Tuning a minibinder against a DUF305 protein

The target is a DUF305 domain-containing protein from Oxalobacteraceae: MRQSSRKFATAFALAVIGLGMLRSVPAVEPAISTSGGHQHAATIAAVPAAFVASREKPYGALVDDAMAIMNDGMARAPMIGHADHDFAAMMIPHHQGAVDMAKAELLYGTNPVMRRLAQEIIVTQGQEIQVMQLELKKTSAAAPASH

The starting design is an 81-residue minibinder: MSDDERLDEILDSLDDDQKEWLIRLLNRNPSLRAAAAEGSDDPPSDEDLIEKIKAIFRGMDDSRIALIILEDFAEEARAAR

Co-folded model of the target and the binder:
Amino acid sequence: MRQSSRKFATAFALAVIGLGMLRSVPAVEPAISTSGGHQHAATIAAVPAAFVASREKPYGALVDDAMAIMNDGMARAPMIGHADHDFAAMMIPHHQGAVDMAKAELLYGTNPVMRRLAQEIIVTQGQEIQVMQLELKKTSAAAPASH
Amino acid sequence: MSDDERLDEILDSLDDDQKEWLIRLLNRNPSLRAAAAEGSDDPPSDEDLIEKIKAIFRGMDDSRIALIILEDFAEEARAAR
Repeated sequence: MRQSSRKFATAFALAVIGLGMLRSVPAVEPAISTSGGHQHAATIAAVPAAFVASREKPYGALVDDAMAIMNDGMARAPMIGHADHDFAAMMIPHHQGAVDMAKAELLYGTNPVMRRLAQEIIVTQGQEIQVMQLELKKTSAAAPASH
Repeated sequence: MSDDERLDEILDSLDDDQKEWLIRLLNRNPSLRAAAAEGSDDPPSDEDLIEKIKAIFRGMDDSRIALIILEDFAEEARAAR
């Protein structure tokens, strides 16, 4: 039970602290532009139909595509007033955005800790999407199928 | 050779270290373990879990990404020796 989790946690904490402290100084400007209440005019104008994990676009453009697709999917999610349904309907496109951004990390990232996290996001959140889709299908056919 | 055919070759030739790594990933993820137990009343064997993991990788919508993940796992498995 006490496998390498403690060793990972210790090494992870040291790496996160070092990277976070060094990088946070130059990254002052990303004060959440969406929290200002302004629209992302460029994002609204160009929502890609599908995410394409390709090196034909730079990393930042891939992230913009992932964000645009995610935000559009979340905005279009059908909300019916039932928490379980509405949670899954919103979380599916949210998870897809995380998976797409992790794909961009695997195309451009070189830090093995970050690449490992991206790999785990793709595999685990991809499977969670399938679980939520299956549960939504069950609840859409709910009345007699519960037997 | 297509990416799908390359993926199949890699998945069919996993060594013991790669298999152990993939089993550890499953054991850390309750959703994946539940999917691997699908259709079975008994706890699935390691062989059953490996087949489920292969199906997850084959089901990914981008075979290039699946190949990148598996190649990174192979390098990490070697480094962990």

All structures and binding effects described here are computed predictions, not measurements.

Round 1. F73, in the binder's fifth helix, only grazes the target's Q119. How is predicted binding affected by F73W? Prediction: Very positively, and this variant becomes the incumbent. W73 hydrogen-bonds to Q119, which phenylalanine, lacking a ring NH, cannot do, and that probably helps. The binder also repositions: its L32 meets target E120 and V123, and its G59 backbone bonds to Q130, while its R28 loses a salt bridge to E120 and its I68 loosens from L106.

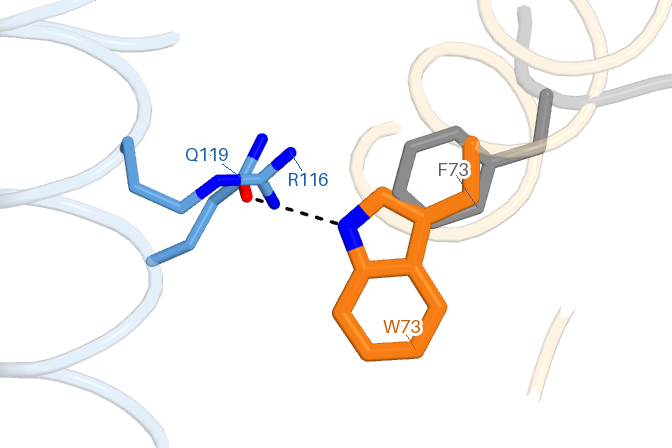
F73W near target R116 and Q119, with the old side chain in gray, the new one in orange and target residues in blue. The close-ups each come from a single predicted structure, whose polar contacts are dashed; the text counts only contacts that most of the models share.

Round 2. The binder's G39 lies in a loop with no lasting target contact, while W73 bonds to target Q119. Does G39N/W73Q reduce modelled affinity? Prediction: Yes, sharply, and no reliable bound arrangement emerges. Glutamine can donate a hydrogen bond but lacks tryptophan's broad, rigid ring, and the loop may need glycine's flexibility. Either mutation could be responsible.

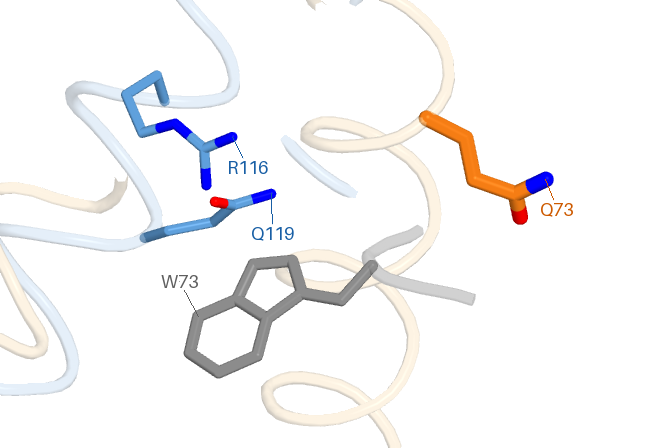
W73Q laid onto the incumbent's pose, near target R116 and Q119.

Round 3. R64, in the binder's fifth helix, just brushes target A53 in the incumbent. Is the R64A variant predicted to strengthen or weaken binding? Prediction: To weaken it. The binder adopts a different pose, with A64 only faintly touching target K103 and I122. Arginine's long, polar side chain may help set the binder's orientation more than its light contact suggests.

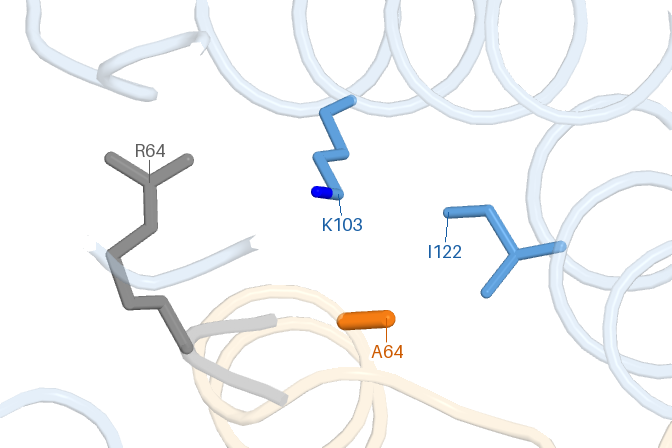
R64A with target K103 and I122.

Round 4. S31, in the binder's third helix, rests against target E120. What does S31R do to predicted binding? Prediction: It improves it greatly, giving a new incumbent. R31 keeps the packing and adds a salt bridge to E120, so charge pairing is a likely cause. As the binder resettles, its A35 backbone bonds to target Q127 and its A77 meets F8, although its I65 and I69 draw away from I122 and its R81 nears the similarly charged R6.

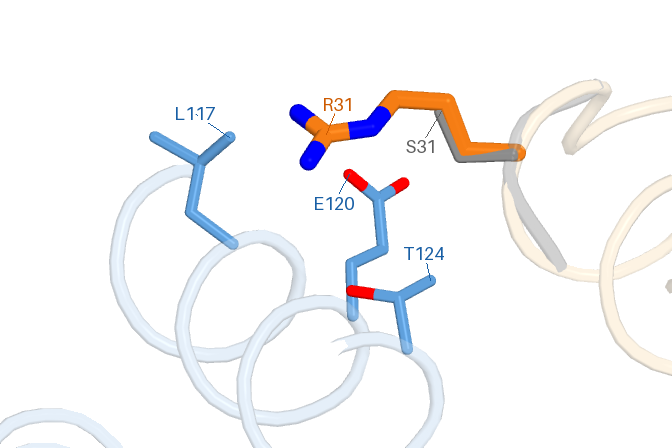
S31R with target L117, E120 and T124.

Round 5. The binder's loop residue D61 hydrogen-bonds to target Q96 and forms a salt bridge with K103, despite lying near the acidic D100. Its I68, in the fifth helix, skims target L106, L107 and R115. Does D61E/I68L lower computed affinity? Prediction: Yes, it lowers it. E61 holds no stable contact, and L68 only brushes target L19, L106 and L107. The binder's I65 trades A53 for I122, and its E71 leaves V16. Glutamate may be too long for aspartate's niche, but the two mutations cannot be separated here.

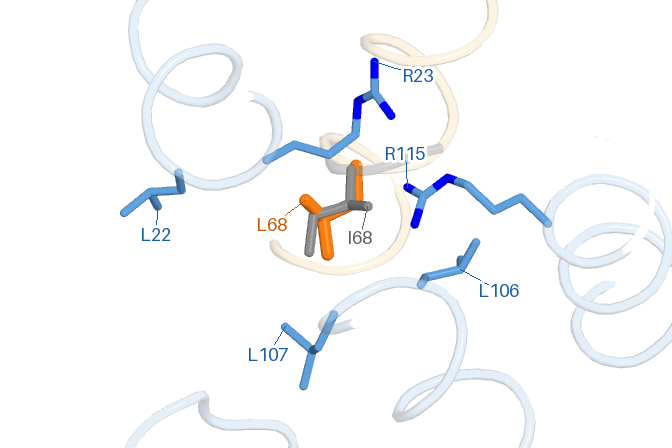
I68L with target L106, L107 and R115 among its neighbours.

Round 6. The binder's R31 both lies against target E120 and pairs with its charge. Is R31I expected to strengthen or weaken binding? Prediction: To weaken it. I31 still touches E120 but cannot form a salt bridge, and the binder moves, parting its N29 from target R116 and its A77 from F8. Serine and isoleucine both make contact here and both trail arginine, which suggests that the positive charge matters.

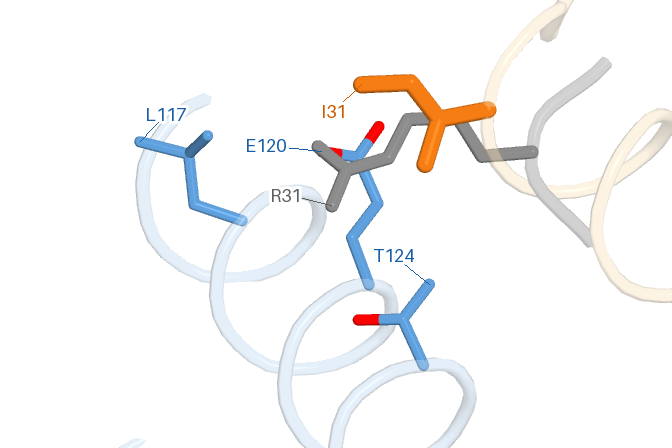
R31I with target L117, E120 and T124.

Round 7. I56, in the binder's fourth helix, makes a hydrophobic contact with target V123. How does predicted binding respond to I56F? Prediction: Very negatively. F56 still meets V123, but the binder is displaced. Its E38 gains contact with target Q127, while its R31 loses the E120 salt bridge and its N29 leaves R116. The aromatic ring may be too bulky to fit without disturbing neighbouring contacts.

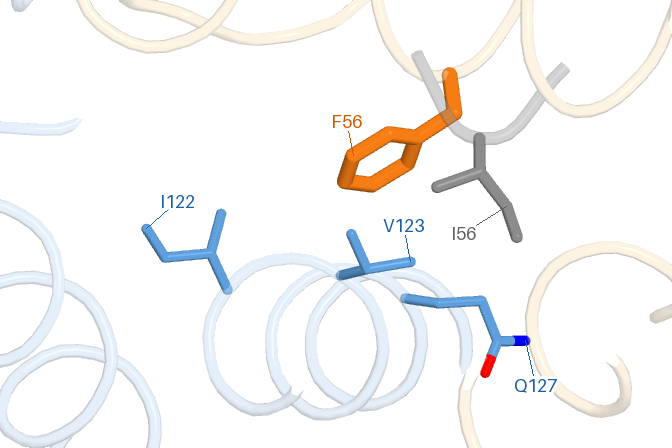
I56F with target I122, V123 and Q127.

Round 8. W21, in the binder's second helix, leans on target F8, and R78, in its fifth, lies against target A9. Does W21Y/R78E reduce modelled affinity? Prediction: Yes, severely, and the binder can no longer be placed with confidence. A smaller ring might cover F8 less well, and reversing a charge might unsettle the helix end. With no dependable structure and both made together, the cause stays open.

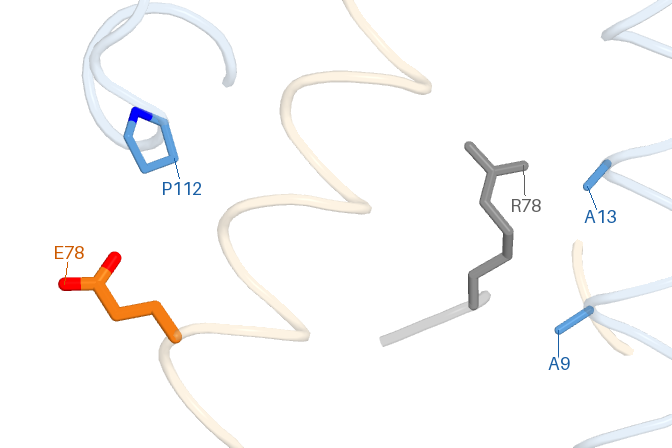
R78E laid onto the incumbent's pose, near target A9, A13 and P112.

Round 9. The incumbent still has I56 against target V123. Is the I56Y variant predicted to strengthen or weaken binding? Prediction: To weaken it greatly. Y56 makes only glancing contact with target I122, V123 and Q130. The binder slides, separating its Q18 from F8 and its N29 from R116, and breaking the salt bridge from its R31 to E120. Both aromatic replacements cost that bridge, so this position appears to suit a more compact, branched side chain.

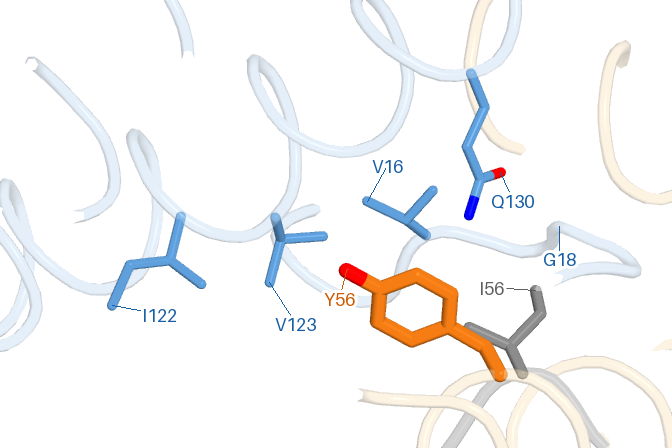
I56Y with target I122, V123 and Q130 among its neighbours.

Round 10. The binder's loop residue E38 has no consistent partner, while D72, in the fifth helix, forms a salt bridge with target R115 and a hydrogen bond with Q119. How is computed binding affected by E38R/D72E? Prediction: It isn't, really, so the incumbent stays. E72 keeps both interactions, and R38 lies against target Q127, bonds to it and pairs with E128. In the adjusted pose, the binder's I69 regains I122 but its A77 loses F8. Gains and losses may cancel.

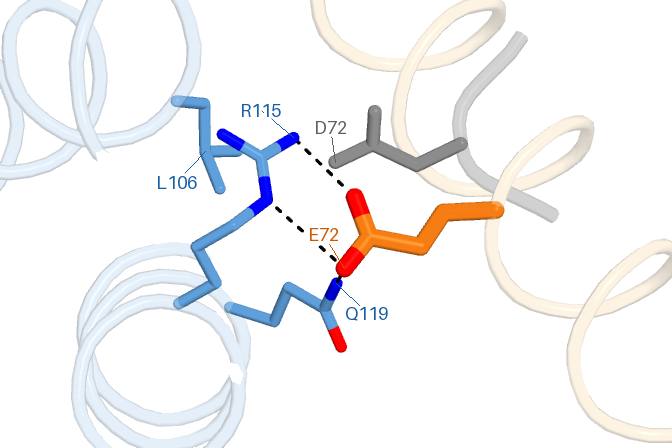
D72E with target L106, R115 and Q119.

Round 11. The binder's W21 sets its large ring against target F8. Does W21M on its own reduce predicted affinity? Prediction: Yes, it reduces it. M21 finds no lasting contact, and the binder's A77 also loses F8. Methionine is hydrophobic, but its thin, flexible chain probably cannot replace a flat aromatic face. This fits round 8, without showing that tyrosine caused that result.

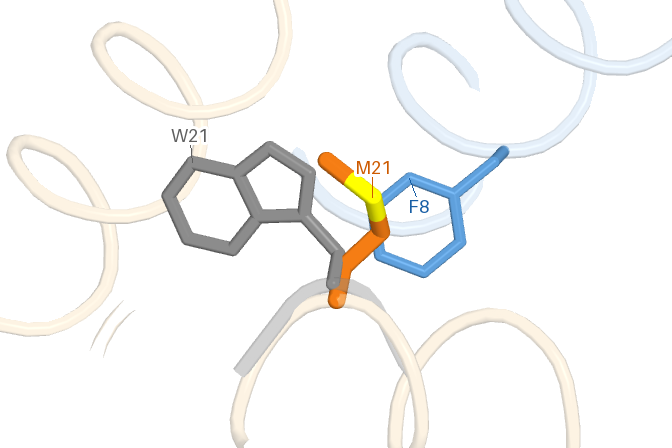
W21M with target F8.

Round 12. Q18, in the binder's second helix, touches target F8 and F12, and the binder's E38 remains without a regular partner. Is Q18E/E38R expected to strengthen or weaken binding? Prediction: To strengthen it, and both mutations pass into the new incumbent. E18 keeps only the F8 contact, while R38 hydrogen-bonds to target Q127. That bond may help, as may an acid near the target's basic N-terminal stretch. Neither mutation is tried alone, and E38R brought no net gain alongside D72E, so neither can take the credit.

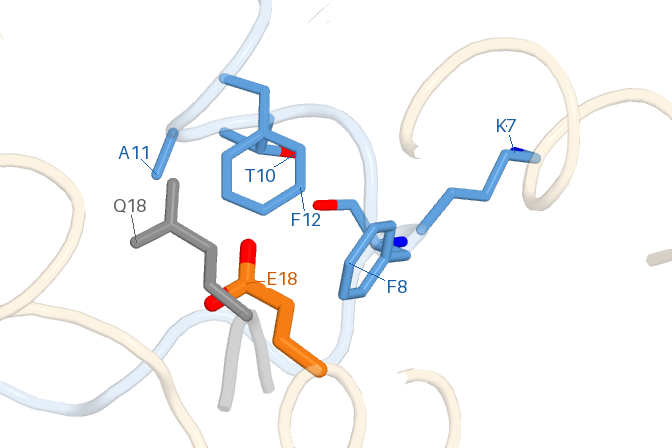
Q18E with target K7, F8 and F12 among its neighbours.

Round 13. In this incumbent, the binder's R64 hydrogen-bonds to the backbone of target A53. What happens to modelled binding with R64M? Prediction: It suffers badly. M64 has no persistent contact, and as the binder moves, its I10, W21 and R31 lose their packing with target A15, F8 and E120, respectively. Methionine offers length but no hydrogen-bond donor. Since alanine also does worse, arginine's polar tip is the likely requirement.

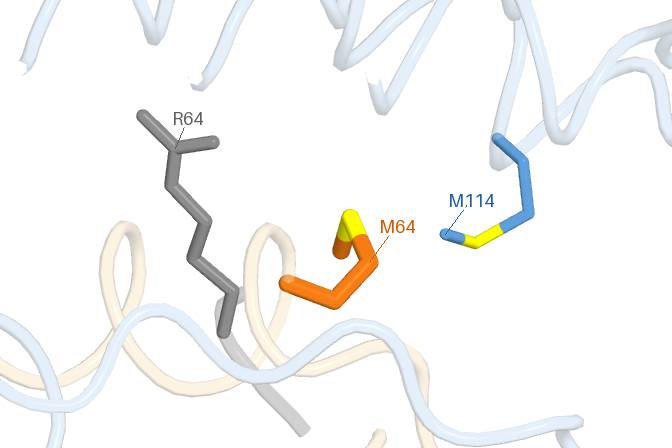
R64M with target M114.

Round 14. P44 sits in a binder loop and makes no regular contact with the target. Does P44L lower predicted affinity? Prediction: No, it leaves it about as is, and the incumbent keeps its proline. L44 finds no partner either. Added hydrophobic surface presumably offers little when the target is out of reach.

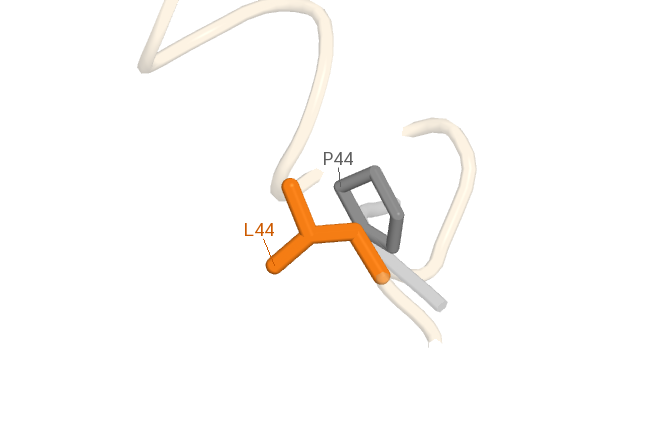
P44L, with no target residue close enough to be drawn.

Round 15. The binder's I68 lightly touches target L19, L106, L107 and R115. Is I68L, this time alone, predicted to strengthen or weaken binding? Prediction: To weaken it drastically, leaving no trustworthy model of the complex. Leucine matches isoleucine in size but branches farther from the backbone, so shape may matter, though such faint contacts do not explain so large a loss. I68L could therefore have contributed to round 5, on an earlier incumbent.

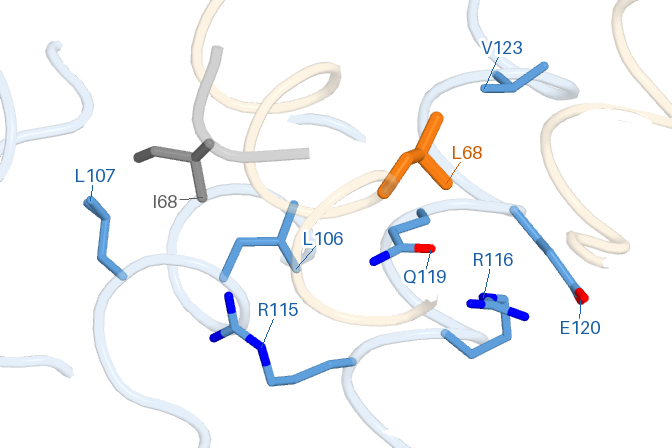
I68L laid onto the incumbent's pose, with target L106, L107 and R115 among the residues drawn.

Round 16. L67, in the binder's fifth helix, nestles against target L19. How is computed binding affected by L67V? Prediction: Very negatively. V67 keeps no stable contact and the binder changes position. Its W21 picks up target A9, but its R31 and L32 both let go of E120, salt bridge included. Valine is probably too short to reach L19, and it is also less suited to a helix.

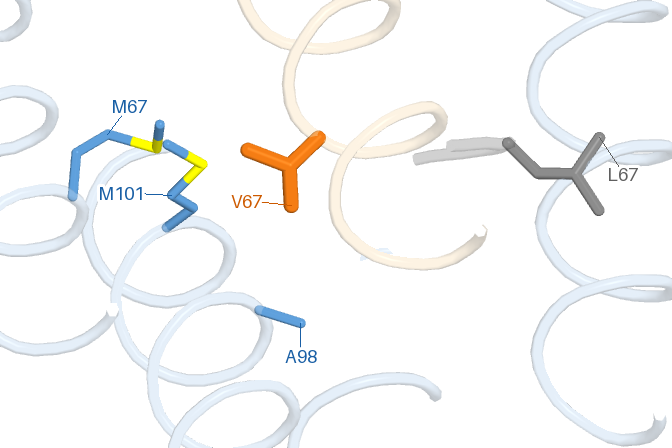
L67V with target M67, A98 and M101.

Round 17. D62, in the loop before the binder's fifth helix, makes only marginal contact with target A53 and K103. Does D62E reduce expected affinity? Prediction: Yes, steeply, and no convincing bound arrangement is found. The charge is unchanged, and the contacts do not explain the result. Aspartate often caps the start of a helix, a role the longer glutamate might fill less well.

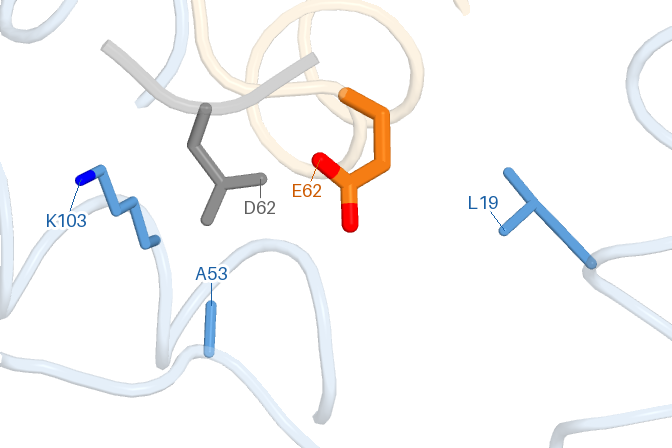
D62E laid onto the incumbent's pose, near target L19, A53 and K103.

The best design overall comes from round 12 and carries Q18E/S31R/E38R/F73W. It is predicted to bind far better than the starting design, with a confidently modelled interface: MSDDERLDEILDSLDDDEKEWLIRLLNRNPRLRAAAARGSDDPPSDEDLIEKIKAIFRGMDDSRIALIILEDWAEEARAAR

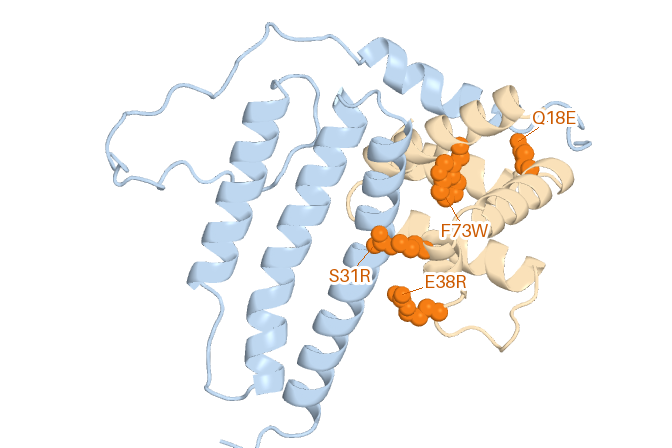
The final complex, with the target in pale blue, the binder in pale orange and the side chains that differ from the start as orange spheres.

So what does this target want? Along its helix from R115 to Q130, the predictions favor matched charges and hydrogen bonds: binder R31 for E120, W73 for Q119, and acids at 72 and 76 for R115 and R116. Arginine at 31 and tryptophan at 73 have the clearest support, each giving a large predicted gain alone. Between the polar contacts, binder L32 and I56 cover target V123, and I69 lies against L106 and I122.

At the target's hydrophobic N-terminal helix, the predictions favor a broad aromatic ring at binder position 21 for F8 and leucine's reach at 67 for L19, with binder I10, L14, L70 and A74 around F12. Near target A53 and K103, they favor keeping binder R64, D62 and probably D61. Binder E18 and R38 are supported only as a pair.

The predictions argue against aromatic rings at binder position 56 and against nonpolar replacements for R31 or R64. They also warn against assuming that a conservative mutation is safe: I68L, L67V and D62E each bring a large predicted loss, even though I68 and D62 hardly touch the target.